Our target was a HEPN domain-containing protein from Archaea: MKQNIDNLNKSYDLCISSGNIKEKNEIDIELIKSLKKVAEKGLEFIKERSKNIPKESSDWTFVFRDYYESLRGLIEAFLLFDKIEADSHKCKNAYICFNHKELELDWNFLETIRLKRNSINYRGQLLDYKDWNMFKLGFELHINKLTKTIEKRLEDMF

We started from this 70-residue minibinder: SLNFSLEDFVEVLDDEDYDDLVEELREEYGDAFADRFAAIADKRTKYRILFRYFKLRMYFYFYFFLRDNQ

Co-folded model of the target and the binder:
């Protein structure tokens, strides 16, 4: 099955016009801290567990899913600084890439992993090490950037 | 395109990922190229080569396998 990534500007416009991006009244700092902590704990857990996964194993599928969930949680935490909640993962990706170009996040990467996660969850796709390895460094780059930025913003507020 | 810096890349690149990228260079460009890479004394030069390869790999993945319905 071929995967298709929509244009960022069109995706963002649709998210806005459909009401999928919602404003909140205040910045929930404790929720930001909690989402960041859960993402970091999830990464610690899966990195430790992955040390013993054979390269031909389909267990790399779960490494992908856990990295994806941690990155999504960090994106969600970041959006709370803007007092934003988005209804879908696609709209979270569109918002942060469109409104926060200074982060230098990659729309194509974020949408690729979203589509891959859908293939895993809804079509039963399994990944081996070679499949996972295609994404690992992209995940690490995005996670590191978001973690650092969230830390800096939290420091600046205190 | 990936706009991350070399410093961002080096920060996230652990030893296993380093070794995997080096093995990919051997598979893609052959033993002679990989042996010349291994002989490079300057570590920063080695990181720049791996970073350029990583970006090229991601560019081709996006360009050929995901934009098919444009």
């Amino acid at each position: 099955m071929k995967q298709n990534i929509d244009n960022l500007n069109k995706s963002y416009d649709l998210c806005i016009s459909s009401g999928n991006i919602k404003e909140k009244n205040e910045i929930d700092i404790e929720l930001i801290k909690s989402l960041k902590k859960v993402a970091e704990k999830g990464l610690e857990f899966i990195k430790e567990r992955s040390k013993n996964i054979p390269k031909e194993s389909s267990d790399w599928t779960f490494v992908f899913r856990d990295y994806y969930e941690s990155l999504r949680g960090l994106i969600e935490a970041f959006l709370l600084f803007d007092k934003i909640e988005a209804d879908s993962h696609k709209c979270k990706n569109a918002y942060i890439c469109f409104n926060h170009k200074e982060l230098e996040l990659d729309w194509n990467f974020l949408e690729t992993i979203r589509l891959k996660r859908n293939s895993i969850n809804y079509r039963g796709q399994l990944l081996d090490y070679k499949d996972w390895n295609m994404f690992k460094l992209g995940f690490e780059l995005h996670i590191n950037k978001l973690t650092k930025t969230i830390e800096k913003r939290l420091e600046d507020m205190f | 395109s990936l706009n991350f810096s070399l410093e961002d890349f080096v920060e996230v690149l652990d030893d296993e990922d380093y070794d995997d990228l080096v093995e990919e260079l051997r598979e893609e460009y052959g033993d002679a190229f990989a042996d010349r890479f291994a002989a490079i004394a300057d570590k920063r030069t080695k990181y720049r080569i791996l970073f350029r390869y990583f970006k090229l790999r991601m560019y081709f993945y996006f360009y050929f396998f995901l934009r098919d319905n444009q």

Every structure and binding change I describe came from a computer prediction, not a measurement.

The first candidate was E11D, in the binder's first helix, where E11 formed a salt bridge with target K148. This binder was predicted to hold the target about as well as the starting sequence, which remained the working design. The shorter aspartate still reached K148, so either acid seemed to serve.

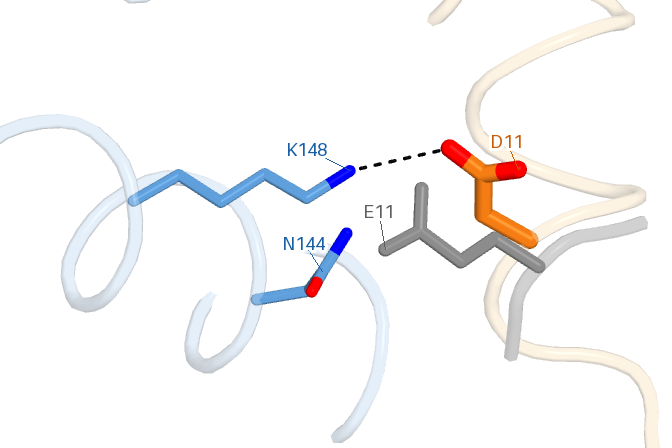
E11D beside target N144 and K148, with the old side chain in gray, the new one in orange and target residues in blue. In every panel, a dashed line is a polar contact in that particular model; a bond that most other predictions lack is treated as absent in the text.

Next came F9Y, in the same helix, where F9 only grazed target L137 and L141. The predicted call was a large reduction in binding. No reliable pose emerged, so I can only suggest that the added hydroxyl was poorly tolerated in nonpolar surroundings.

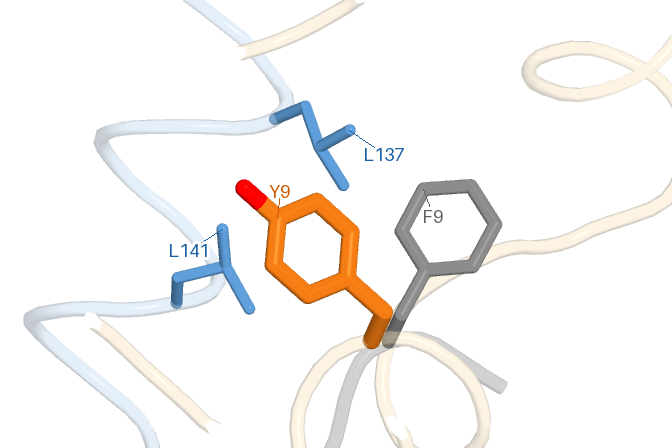
F9Y with target L137 and L141.

E11K returned to the glutamate that paired with target K148. For predicted binding, this mutation was harmful. Two positive charges now sat close together, and since aspartate had been tolerated, charge probably mattered more here than length.

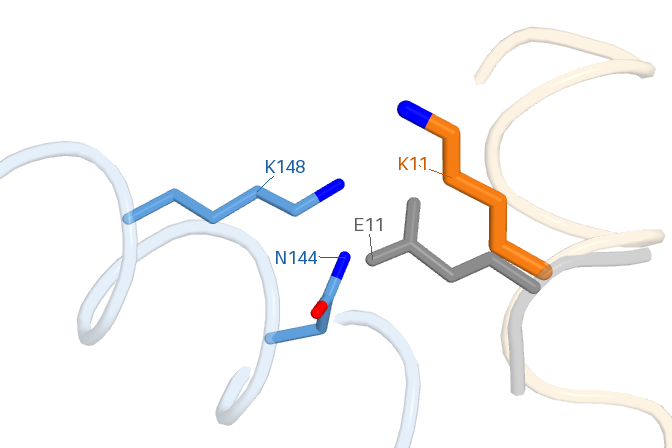
E11K with target N144 and K148.

L66G took us to the binder's fourth helix, where L66 rested against target I5 and T112. The candidate was expected to bind much like the working design. Glycine made no lasting contact, which suggested that the leucine had contributed little.

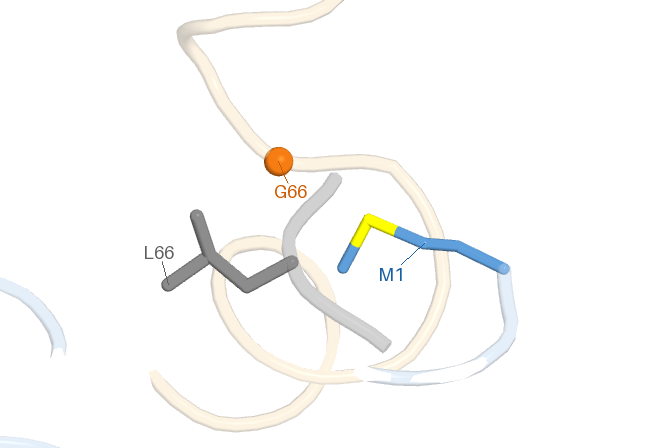
L66G near target M1, with the old binder laid onto the new pose.

Farther along that helix, D68N changed an aspartate that lay against target K2. The prediction was essentially no effect on binding. Asparagine had no consistent partner, so the K2 contact looked dispensable.

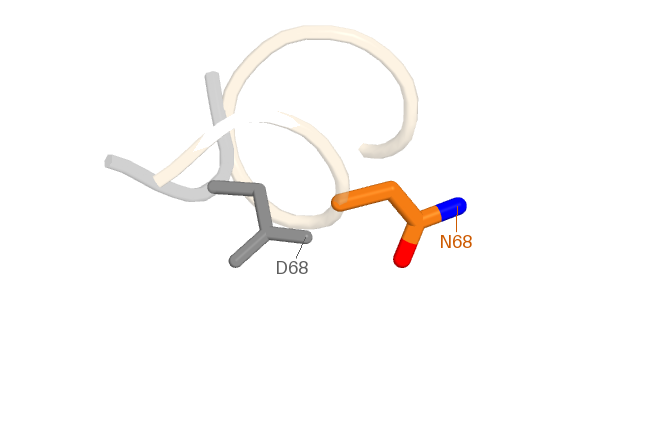
D68N, with the old binder laid onto the new pose and no target residue close enough to draw.

R57N, also in the fourth helix, replaced an arginine that leaned on target M134. For modelled binding, it was detrimental. Asparagine lost steady contact with the target, probably for lack of reach, and a new contact between binder F65 and target K116 apparently did not compensate.

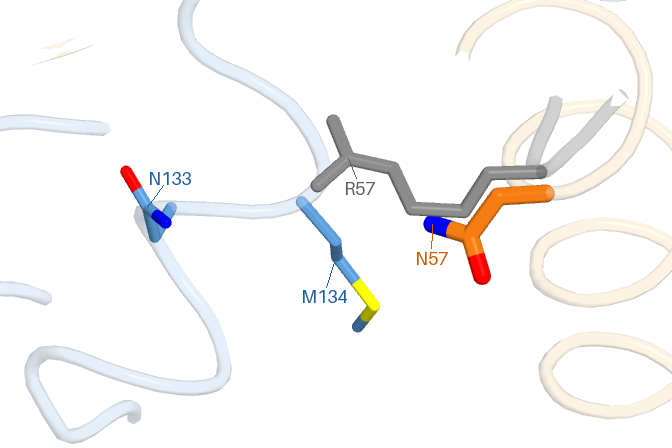
R57N with target N133 and M134.

What about R57T, putting threonine in place of that same arginine against target M134? This candidate was predicted to bind more loosely than the working design. Again the M134 contact vanished and binder F65 met target K116, while binder Y61 also left target F135. Both substitutions pointed to a need for a long side chain.

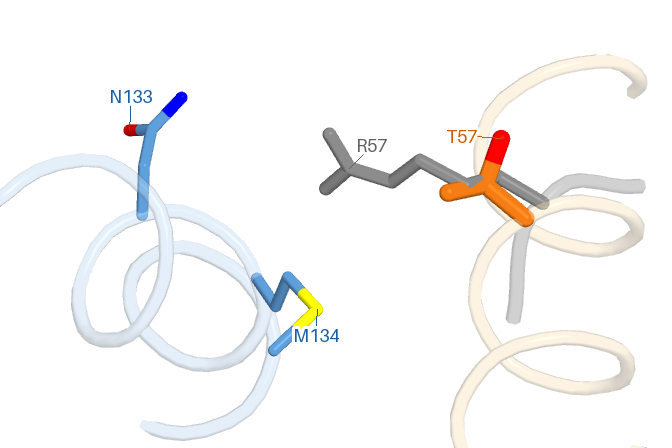
R57T with target N133 and M134.

D68W put a bulky aromatic where the aspartate had touched target K2. The computed verdict was little change in binding. Like asparagine, tryptophan found no stable contact, suggesting that this position lay outside the important part of the interface.

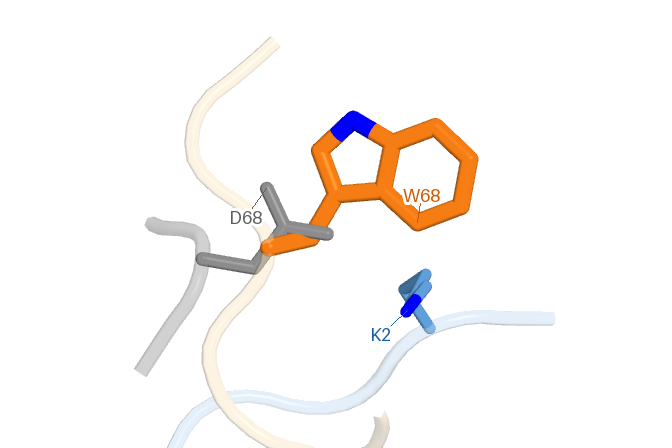
D68W with target K2.

F4I brought us to the binder's N-terminal loop, where F4 nestled among target L105, L141, H142 and K145. For predicted binding, the mutation was very harmful. Isoleucine reached only L141, presumably because a smaller, branched side chain could not fill the space of the flat ring.

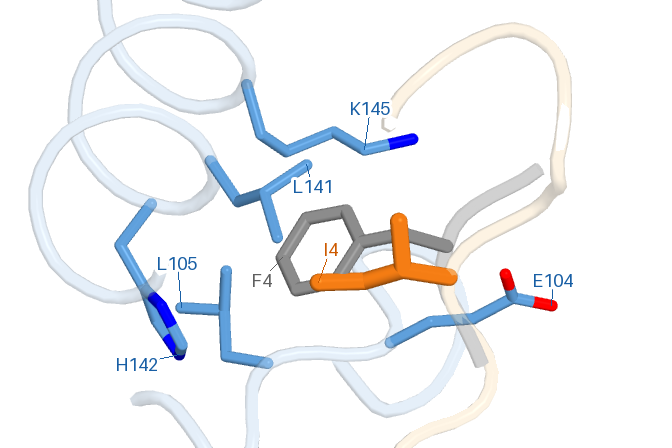
F4I with target E104, L105, L141, H142 and K145.

Still on the starting sequence, S1M changed the tip of that loop, where serine just brushed target D106. This binder was predicted to hold the target more tightly, and it became the working design. Methionine also only brushed D106. Elsewhere, binder R57 gained a hydrogen bond to the backbone of target M134, and binder D20 lost its packing against target Y129, as it had in several earlier candidates. The methionine's own contacts did not explain the gain.

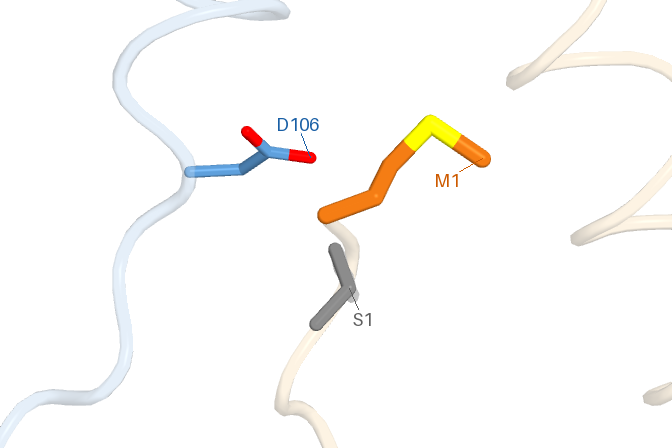
S1M with target D106.

D14S, in the loop after the first helix, replaced an aspartate that formed a salt bridge with target K136. The predicted call was no real change, so D14 stayed. Serine scarcely reached K136. Binder M1 gained a backbone hydrogen bond to target D106 and contact with target G138, while binder L2 stopped resting on D106 and binder R57 lost its new hydrogen bond. Either the salt bridge was dispensable or these shifts offset its loss.

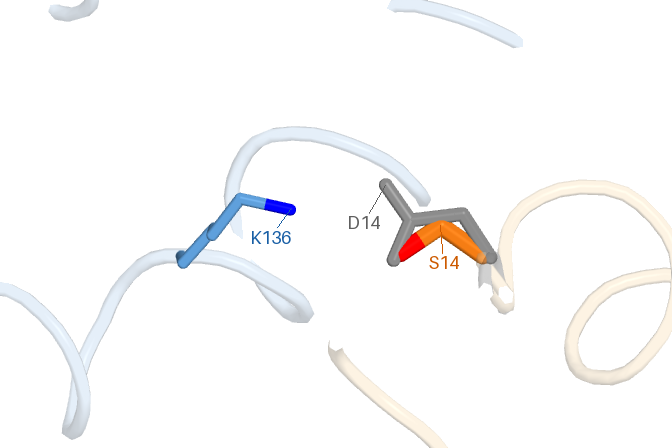
D14S with target K136.

V12T changed a first-helix valine tucked against target E140, L141 and N144. For expected binding, it was severely damaging. The complex could not be placed with confidence, leaving no new contacts to read. Threonine has nearly valine's shape, so the likely cost was burying a hydroxyl where a methyl had been.

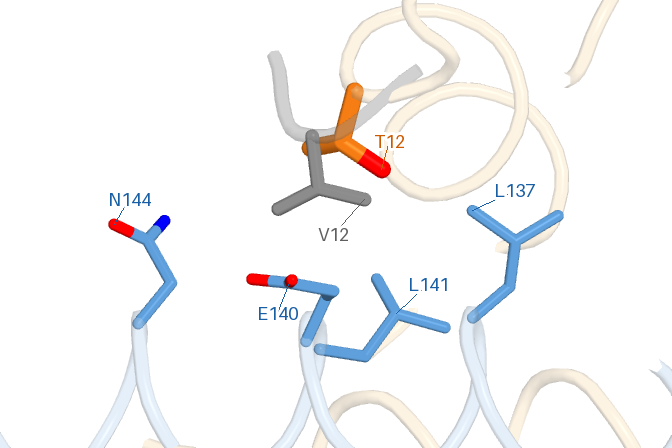
V12T laid onto the earlier design's pose, with target L137, E140, L141 and N144.

L66V revisited the fourth-helix leucine, which in the working design touched target N4. The candidate was modelled as binding about equally well, and it was not kept. Valine met target I5 instead, and binder R57 lost its hydrogen bond to target M134. As with glycine, side-chain size seemed to matter little here.

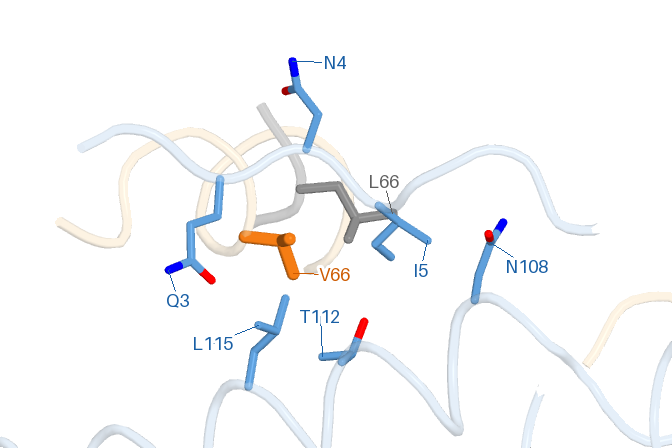
L66V with target Q3, N4, I5, N108, T112 and L115.

In the same helix, Y61N replaced a tyrosine lying across target T112, M134 and F135. The prediction was sharply reduced binding. Asparagine kept only M134, and binder R57 lost its hydrogen bond. Since that bond had also disappeared in neutral candidates, the missing ring was the likelier cause.

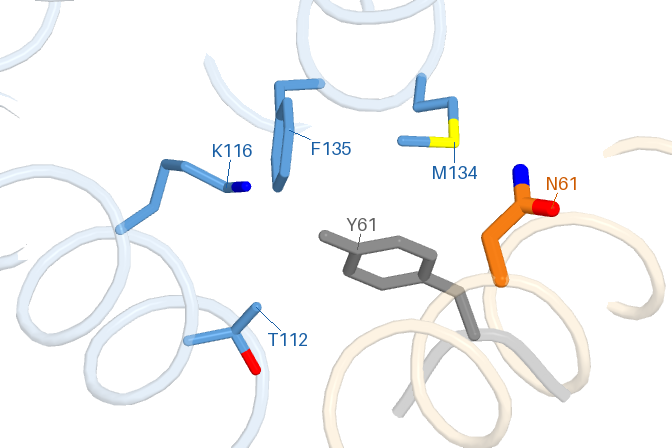
Y61N with target T112, K116, M134 and F135.

Back in the N-terminal loop, L2R changed a leucine that sat against target D106. For predicted binding, it was beneficial, and it joined S1M in the working design. You might expect a salt bridge, but the arginine hardly touched D106. Instead, binder M1 gained a backbone hydrogen bond to D106 and settled against target H142. A more polar neighbor may have helped the methionine seat itself.

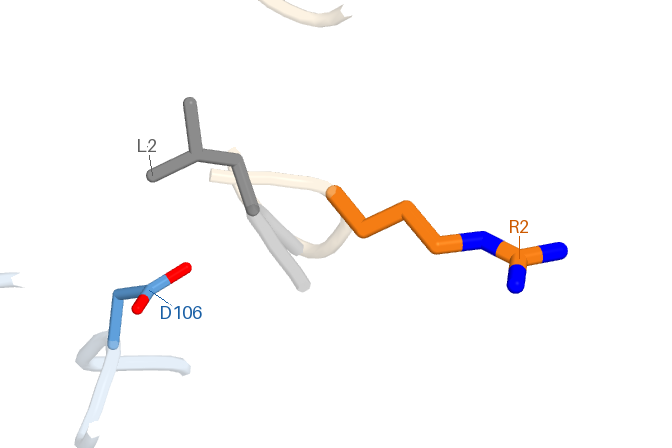
L2R with target D106.

D17S lay in the second helix, where D17 touched target K136 and L137 and formed a salt bridge with that lysine. This candidate was predicted to bind more tightly, and it became the working design. Serine hydrogen-bonded to K136 and stayed against L137, while binder E16 took up a salt bridge with K136. Binder D20 and M58 gained contacts with target N133 and M134, respectively, and binder L66 left target N4. The small, neutral residue may have allowed a closer fit while its neighbor supplied the charge.

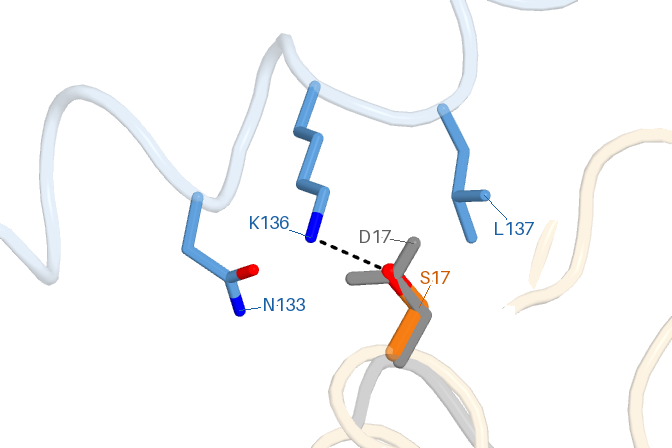
D17S with target N133, K136 and L137.

D8S made the same substitution in the first helix, where D8 formed a salt bridge with target K145. The computed call was reduced binding, so D8 stayed. Serine merely skimmed target L141, and no other acid stepped in to pair with K145, which probably accounted for the loss.

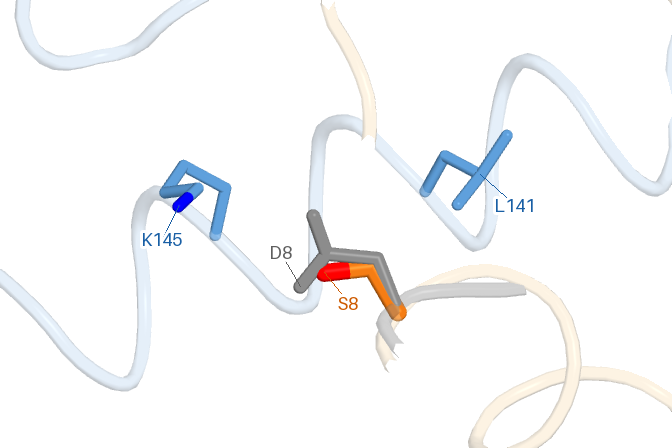
D8S with target L141 and K145.

The best design thus carried S1M, L2R and D17S, and it was predicted to bind far better than the start, with a confidently modelled interface. Here is its sequence: MRNFSLEDFVEVLDDESYDDLVEELREEYGDAFADRFAAIADKRTKYRILFRYFKLRMYFYFYFFLRDNQ

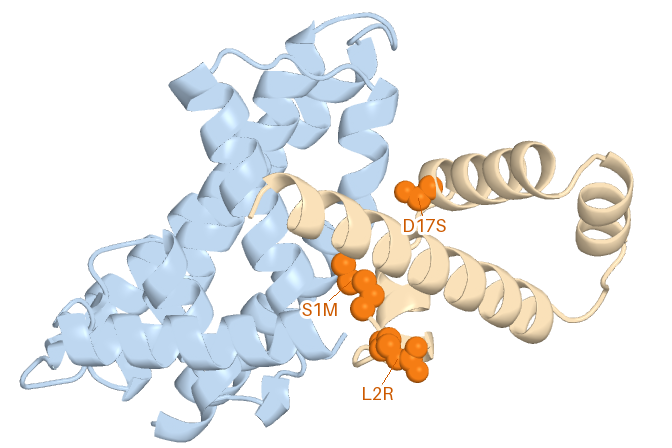
The whole final complex, with the target in pale blue, the binder in pale orange and the side chains that differ from the start as orange spheres.

So what did this target want from a binder? Above all, the predictions favored well-fitted nonpolar contacts: an aromatic ring at binder position 4 among target L105, L141, H142 and K145, valine at 12 against target L141 and its neighbors, and an aromatic ring at 61 over target M134 and F135. They also preferred phenylalanine to tyrosine at 9, and a long arginine at 57 reaching target M134.

Around those contacts, they favored acids at binder positions 8 and 11, facing target K145 and K148, and a small hydrogen-bonding serine at 17, with nearby acids pairing with target K136. At the binder's N-terminus they favored methionine followed by arginine, with the methionine ending up against target F109, G138 and H142. Binder positions 14, 66 and 68 tolerated the substitutions tried. The things to avoid, by these predictions, were losing the rings at 4 or 61, introducing a hydroxyl at 9 or 12, shortening 57, removing the acid at 8, and placing a positive charge opposite target K148.